# Tuning a minibinder against a Ruminococcus DUF2325 protein

The target is a DUF2325 domain-containing protein from Ruminococcus.

Target sequence: MSVVIIGGNECMSRQYADVCMEHGCTAKVFPKETGPIEKKIGSPDLMILFTRTVSHKMVQGAVKAAKKNSIPIARVQSSSISALRALLGQKGMAQA

Starting minibinder: SLRKAQNRISLFKLIIAQYMEEMREARRKIRQAKDPEEKREAEEDYRMTRRQFERLVRVLREAEREARRLAQ

Folding the sequences together gives this model.
Amino acid sequence: MSVVIIGGNECMSRQYADVCMEHGCTAKVFPKETGPIEKKIGSPDLMILFTRTVSHKMVQGAVKAAKKNSIPIARVQSSSISALRALLGQKGMAQA
Amino acid sequence: SLRKAQNRISLFKLIIAQYMEEMREARRKIRQAKDPEEKREAEEDYRMTRRQFERLVRVLREAEREARRLAQ
């Protein structure tokens, strides 16, 4: 499974990719805008969007690209490693 | 592995729930559009959101088949 990660802390980009690898995912990390995002994300199976730390401009470009290419988006408020690990190891604590 | 397949099922079910809400919101925007141009934009947004949802469903079904194979 291939993923794209939008936002988060730039200094943690390697750690984000390592966590994805632990869950059998390859990842590209885009912590900040580095040009036309549409051309850089390709066709991943999932986009992970760190909503707390992402600029408005980056959000608009990433969401537009995902919609155009039918890429599903998982929105995560915290950009911590533990938040990413919890998402990928998703243990459904269902509300009865 | 079975654990990886089960984790993917749980993840994709969570995202599907988010997309069901997204689609309801997109339909509301179509109803609330005040002119033909706004309505066309809302309809296109709904179609794109629906295609994202349809891809999620396909990925979920694949993960479910894999989990069944691994559980044998």

Every structure and every verdict on binding here comes from a computed prediction, not a measurement.

## 1. R to A at position 55

With R to A at position 55, in the binder's second helix, the variant is predicted to bind much more weakly than the starting design. The arginine forms a salt bridge with target D45, hydrogen-bonds to the backbone of target P44 and S70, and lies against target P72. Alanine only grazes S70, presumably because a methyl group offers neither the reach nor the polar chemistry. The starting sequence remains the working design.

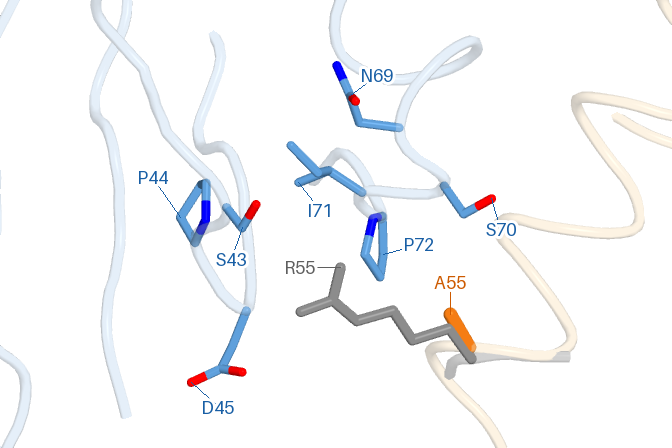
R to A at position 55, with the old side chain in gray, the new one in orange and target residues, including P44, D45, S70 and P72, in blue. Dashes in these pictures mark polar contacts in a single prediction; the text follows the consensus of the predictions, so the two can differ.

## 2. N to S at position 7, R to W at position 55

This variant combines N to S at position 7, in the first helix, with R to W at position 55, and its predicted binding is far weaker. Binder N7 rests on target G89, whereas serine just brushes that region. Tryptophan finds no stable partner, so bulk seems a poor replacement for arginine's charge and hydrogen bonds. Binder R8 also loses its bond to the target G24 backbone, and binder Y19 comes off target P72. Neither substitution is kept.

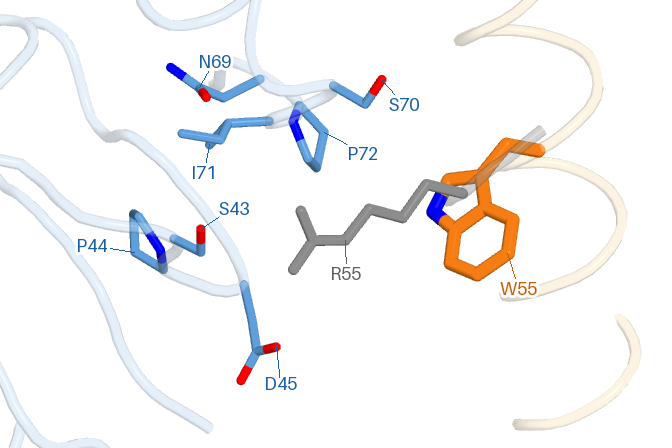
R to W at position 55, shown with target P44, D45, S70 and P72.

## 3. R to F at position 8, D to Y at position 45

A binder carrying R to F at position 8 and D to Y at position 45 is predicted to bind more weakly. In the first helix, F8 gives up the hydrogen bond to the target G24 backbone and settles against target M1 and C25. In the second, Y45 leans on target K67 where aspartate makes a salt bridge. Binder T49 and Q52 pick up hydrogen bonds to K67, but the new contacts apparently do not repay the polar ones lost.

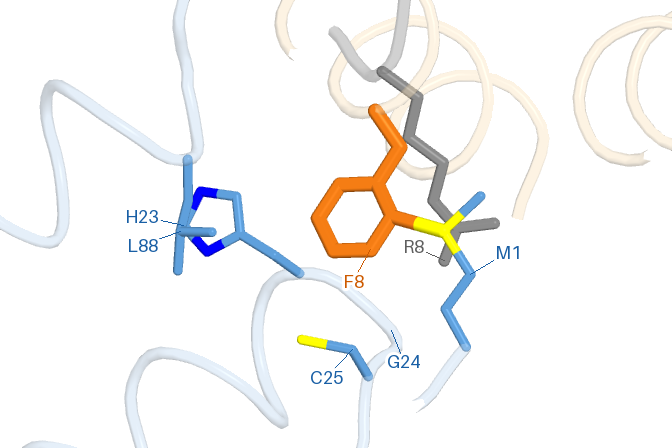
R to F at position 8, with target M1, G24 and C25 nearby.

## 4. Q to F at position 18, E to Y at position 22

The first helix receives Q to F at position 18 and E to Y at position 22, and the modelled binding weakens. Binder Q18 only skims target I73, A74 and R75, while F18 sits firmly against target L46, I73 and A74. Binder Y22 meets target S70 and P72 in place of glutamate's salt bridge to R75. The whole binder docks differently, so these contacts belong to another arrangement and cannot be read as additions to the old interface.

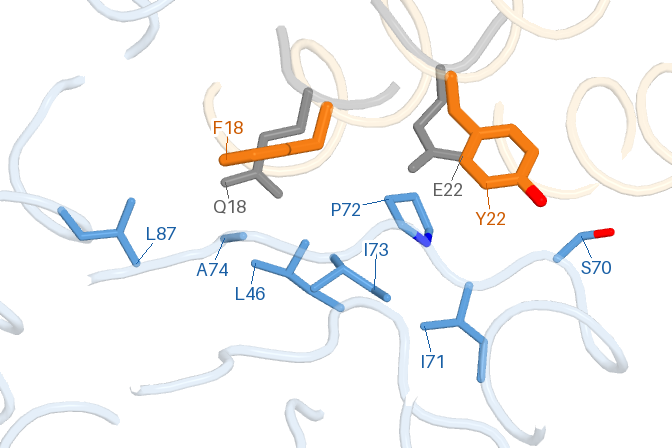
Q to F at position 18 and E to Y at position 22, with the old binder superimposed on the new pose beside target L46, S70, P72, I73 and A74.

## 5. Q to L at position 6

Q to L at position 6 leaves predicted binding about the same. Neither side chain at this first-helix position makes a lasting contact with the target, which probably explains the indifference to polarity. The working design keeps its glutamine.

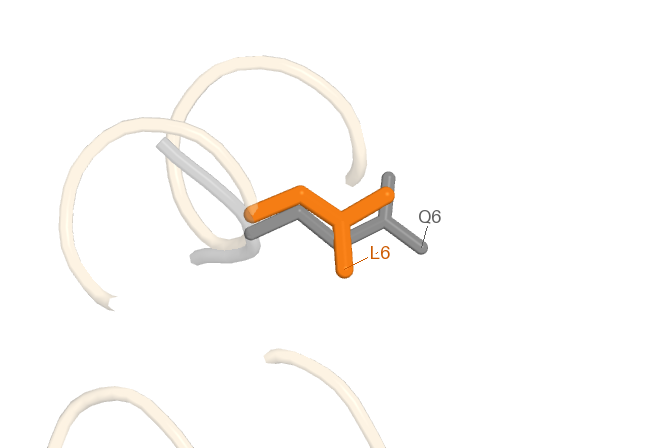
Q to L at position 6, with no target residue near enough to draw.

## 6. L to S at position 14

With L to S at position 14, also in the first helix, the variant is predicted to bind more tightly. Leucine has no settled partner on the target, while the serine forms a hydrogen bond with target Q90. A small hydroxyl plausibly suits that polar neighbour better than an unused hydrophobic group does. This variant becomes the working design.

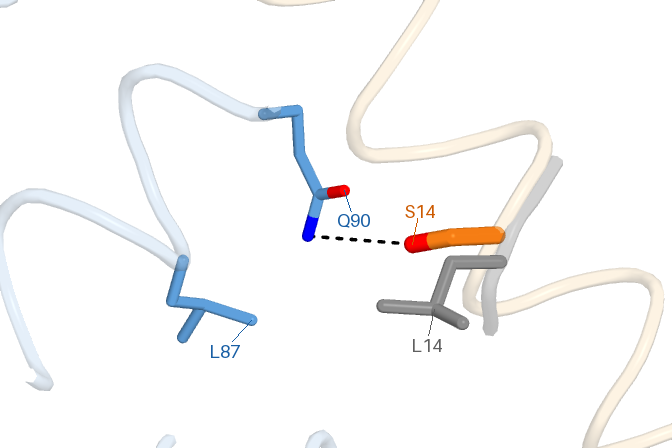
L to S at position 14, next to target L87 and Q90.

## 7. E to M at position 22, R to N at position 55

Pairing E to M at position 22 with R to N at position 55 gives a variant expected to bind much more weakly. In the working design, binder E22 pairs with target R75, while binder R55 pairs with target D45 and bonds to the backbone of target S43 and P44. The variant cannot be placed reliably on the target, so there are no new contacts to interpret. Removing a salt bridge from each helix is a likely cause, though their shares cannot be separated.

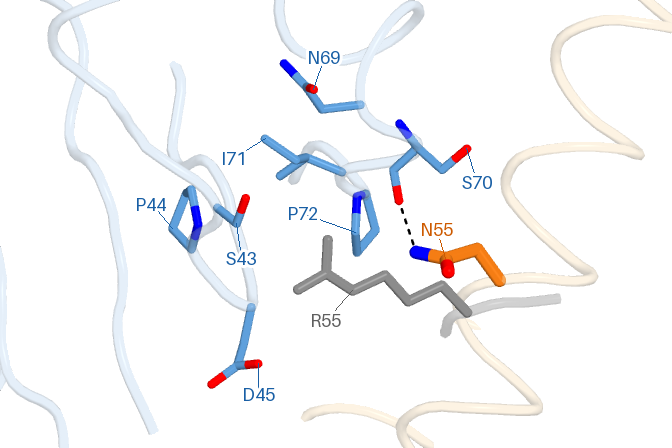
R to N at position 55, shown with target S43, P44, D45 and S70.

## 8. Q to L at position 6

Q to L at position 6, now alongside S14, makes no appreciable difference to predicted binding. The residue still does not engage the target, but contacts shift elsewhere. Binder K4 bonds to the backbone of target E22, binder F12 meets target L46, and binder R55 meets target P72. Meanwhile binder S10 leaves target Q90, binder I15 leaves L46, and the salt bridge from binder E22 to target R75 opens. These changes may offset one another, and the substitution is not adopted.

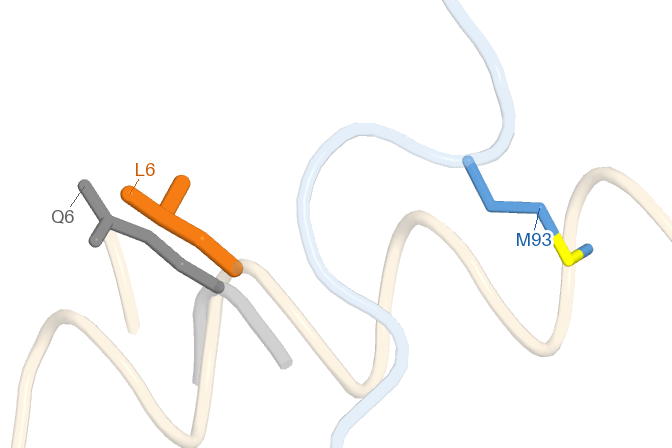
Q to L at position 6, with target M93 in view.

## 9. L to R at position 11

Predicted binding falls sharply with L to R at position 11. From the first helix, the leucine nestles against target L87 and Q90, whereas the arginine variant has no trustworthy docked arrangement. The likely reason is that a long, charged side chain is costly to bury against a target leucine. L11 stays.

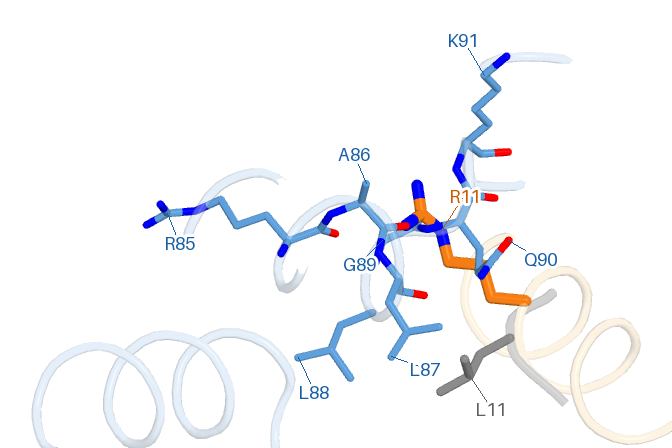
L to R at position 11, with the variant superimposed on the earlier design's pose near target L87, G89 and Q90.

## 10. T to S at position 49

The variant with T to S at position 49, in the second helix, is predicted to bind more weakly. Threonine makes only glancing contact with target K67, and serine makes none that persists. Nearby, binder Q52 loses its packing against target K67 and I71, and binder R55 loses its bond to the target S43 backbone. Binder L11 gains contact with target L46, and binder Q18 bonds to the target R75 backbone. The threonine methyl may help seat the second helix, though its own light contact hardly explains the result.

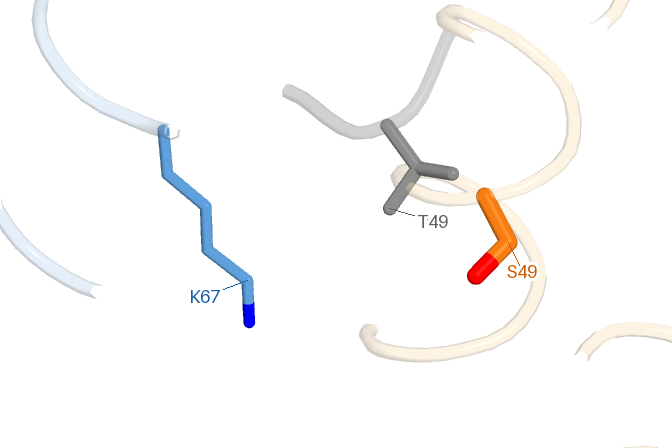
T to S at position 49, beside target K67.

## 11. R to E at position 8, M to S at position 48

Together, R to E at position 8 and M to S at position 48 make the computed binding much weaker. Binder E8 still lies against target M1, but a carboxylate cannot donate arginine's hydrogen bond to the target G24 backbone. Binder S48 still touches target K67, with less nonpolar surface to offer than methionine, and binder Q52 loses its packing against target I71. Either substitution could be responsible, and both are dropped.

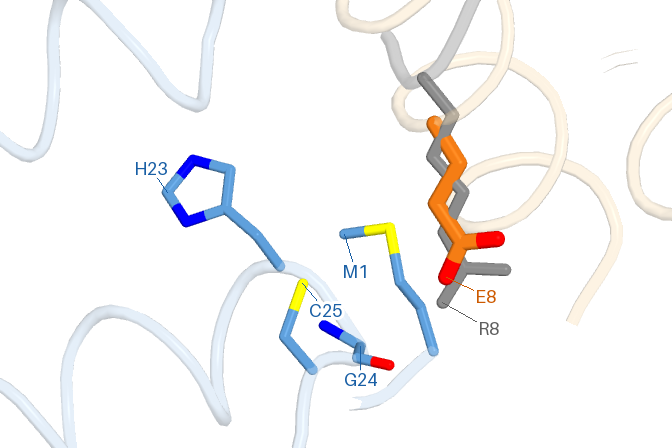
R to E at position 8, with target M1, H23, G24 and C25.

## 12. R to F at position 8, F to W at position 12

Here R to F at position 8 comes with F to W at position 12, and the variant is predicted to bind far more weakly. Binder F8 keeps contact with target M1 but lacks the bond to target G24, while binder residue 12 moves from M1 to target L46 and P72. Binder I15, Y19 and Q52 lose their packing against target L46, P72 and K67, respectively. New polar links from binder N7, Q18 and E22 do not compensate. Every variant lacking R8 has fared poorly, which suggests that its backbone bond matters, although it has never been replaced alone.

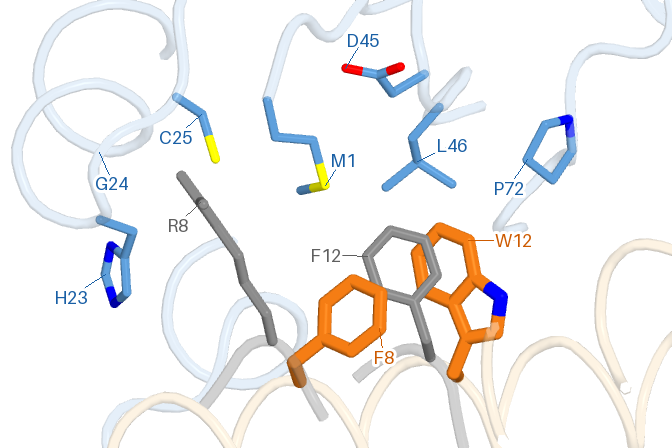
R to F at position 8 and F to W at position 12, among target M1, G24, L46 and P72.

## 13. S to A at position 10, R to N at position 55

S to A at position 10, combined with R to N at position 55, causes a large drop in predicted binding. Alanine loses serine's contact with target Q90. Binder N55 can bond to the target S70 backbone, but this short, neutral side chain forfeits the salt bridge to target D45 and the bonds to target S43 and P44. A new bond from binder K4 to the backbone of target E22 is no rescue. Given the effect of alanine alone at position 55, the missing arginine is the stronger suspect.

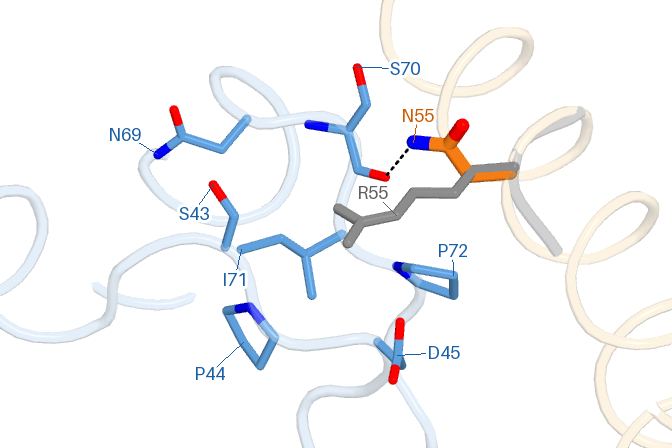
R to N at position 55, facing target S43, P44, D45, S70 and P72.

## 14. Q to N at position 6, E to D at position 22

Shortening two side chains, Q to N at position 6 and E to D at position 22, yields a variant predicted to bind more weakly. Binder residue 6 has no regular partner in either form. Binder D22 keeps the negative charge but loses the salt bridge to target R75, probably because it is a methylene too short. That is the more plausible source of the decline, though the pairing does not prove it.

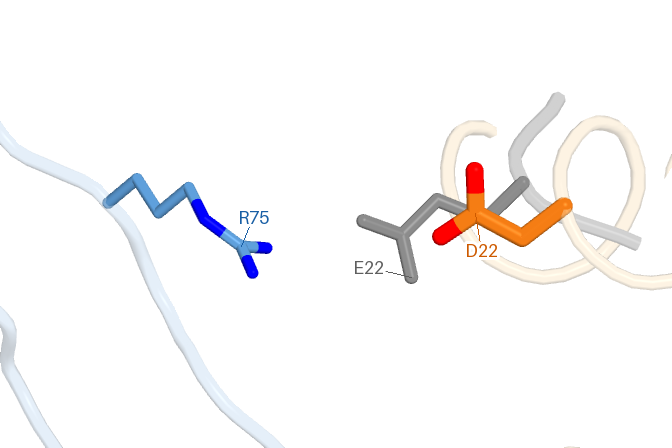
E to D at position 22, opposite target R75.

## 15. R to H at position 51, Q to F at position 52

With R to H at position 51 and Q to F at position 52, both in the second helix, binding is expected to be far weaker. Binder R51 merely brushes target S70, but binder Q52 fits against target K67, S70 and I71 and hydrogen-bonds to the I71 backbone. The variant's placement is too uncertain to assign contacts. Phenylalanine cannot make that bond and may crowd the site, although histidine could also contribute.

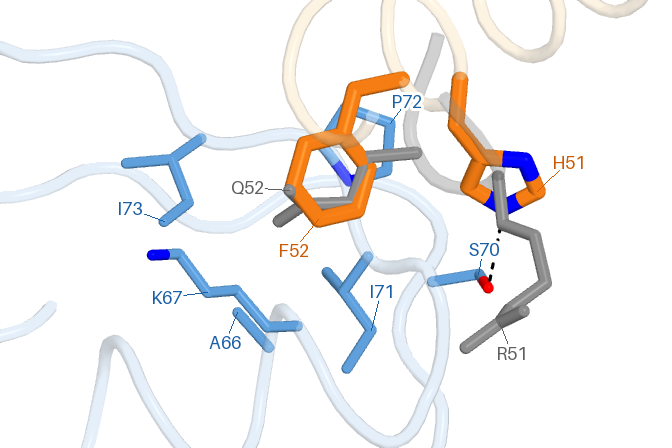
R to H at position 51 and Q to F at position 52, near target K67, S70 and I71.

## 16. K to I at position 4, Q to L at position 6

The variant bearing K to I at position 4 and Q to L at position 6 is predicted to bind more tightly. Near the start of the first helix, lysine only skims target E22, H23 and G24, whereas isoleucine sits against H23, plausibly offering the ring a compact nonpolar surface. Binder L6 remains unengaged, and binder Y19 loses its packing against target P72. Since L6 alone is neutral on this same background, I4 probably supplies the gain. Both substitutions enter the working design.

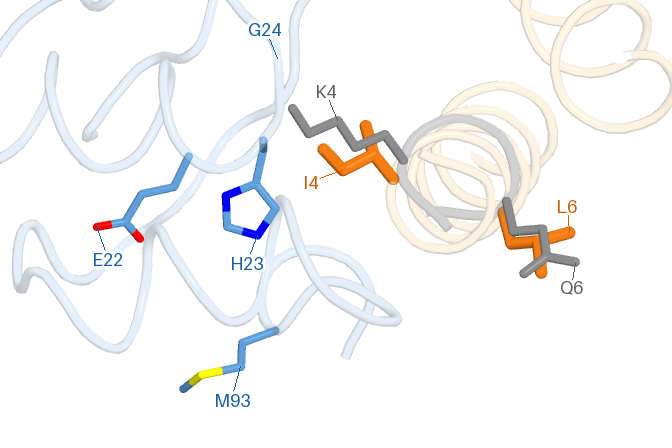
K to I at position 4 and Q to L at position 6, with target E22, H23, G24 and M93.

## 17. F to W at position 12, V to M at position 59

F to W at position 12 and V to M at position 59 together tighten the predicted binding. Binder W12 covers target M1 and L46, as phenylalanine does in the working design, but with a larger ring. On the second helix, M59 lies against target D45, which valine scarcely reaches. Binder R55 also trades its bonds to target S43 for one to the target S70 backbone.

Fuller packing may explain the gain, but neither substitution can be credited alone. W12 is evidently acceptable here, so its earlier poor showing with F8 seems to depend on context. Both are carried forward.

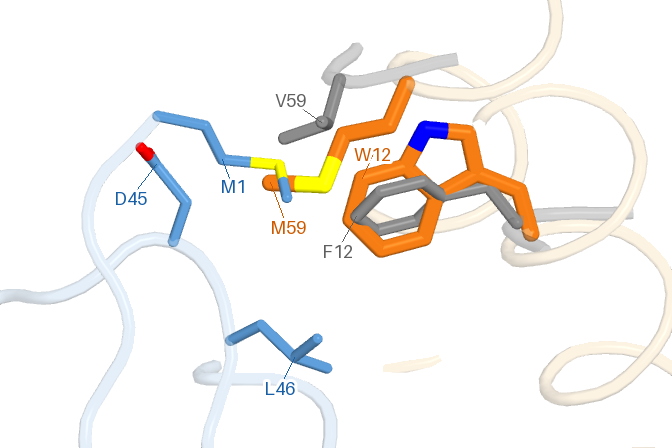
F to W at position 12 and V to M at position 59, around target M1, D45 and L46.

## 18. S to A at position 10, Y to I at position 19

After S to A at position 10 and Y to I at position 19, the binder is predicted to bind more weakly. In this background, residue 10 makes no consistent target contact as either serine or alanine. Binder Y19 hydrogen-bonds to the backbone of target I73, in a strand, while the shorter, nonpolar isoleucine finds no partner. Losing that bond is the likelier explanation, and the working design is unchanged.

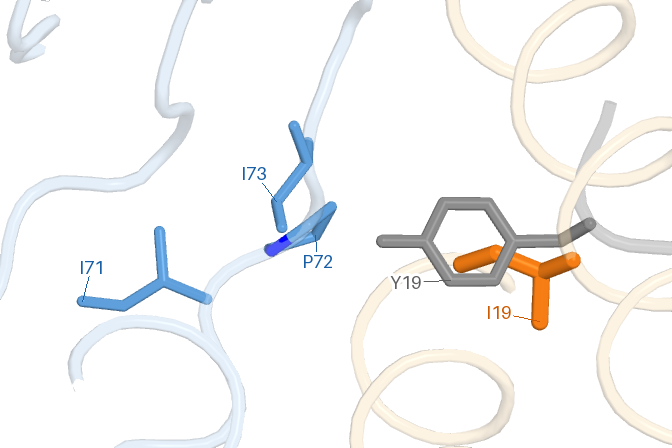
Y to I at position 19, alongside target I71, P72 and I73.

## The resulting design and what the target favors

The best design is variant 17, which is predicted to bind much more tightly than the start. It carries K to I at position 4, Q to L at position 6, F to W at position 12, L to S at position 14 and V to M at position 59.

Final sequence: SLRIALNRISLWKSIIAQYMEEMREARRKIRQAKDPEEKREAEEDYRMTRRQFERLVRMLREAEREARRLAQ

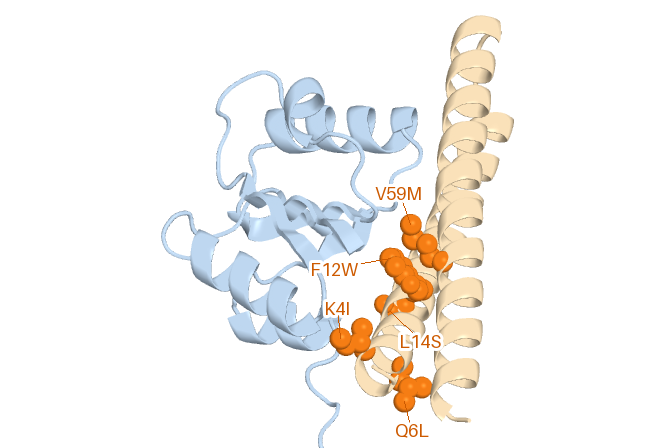
The whole final complex, with the target in pale blue, the binder in pale orange and the side chains that differ from the start as orange spheres.

On the binder's second helix, the predictions most clearly favor arginine at position 55, which reaches both target D45 and the nearby loop backbone. They also favor threonine over serine at position 49. Evidence from paired substitutions supports keeping Q52 for the target I71 backbone, keeping binder D45 and M48 around target K67, and placing methionine at position 59.

On the first helix, the predictions favor a nonpolar stripe: binder I4 against target H23, L11 against target L87 and W12 against target M1 and L46. Binder I15, never varied, continues it over target L46 and A74. Long polar side chains appear to complement this stripe, with binder R8 and Y19 bonding to the target backbone and binder E22 reaching target R75. Serine is preferred to leucine at position 14, although its bond to target Q90 is not among the final contacts, and position 6 seems to matter little.

The predictions argue against replacing R55, putting arginine at position 11, or trading polar anchors for shorter side chains or aromatic bulk. Added hydrophobic surface fares best where it builds on a loose or already nonpolar contact and leaves those anchors in place.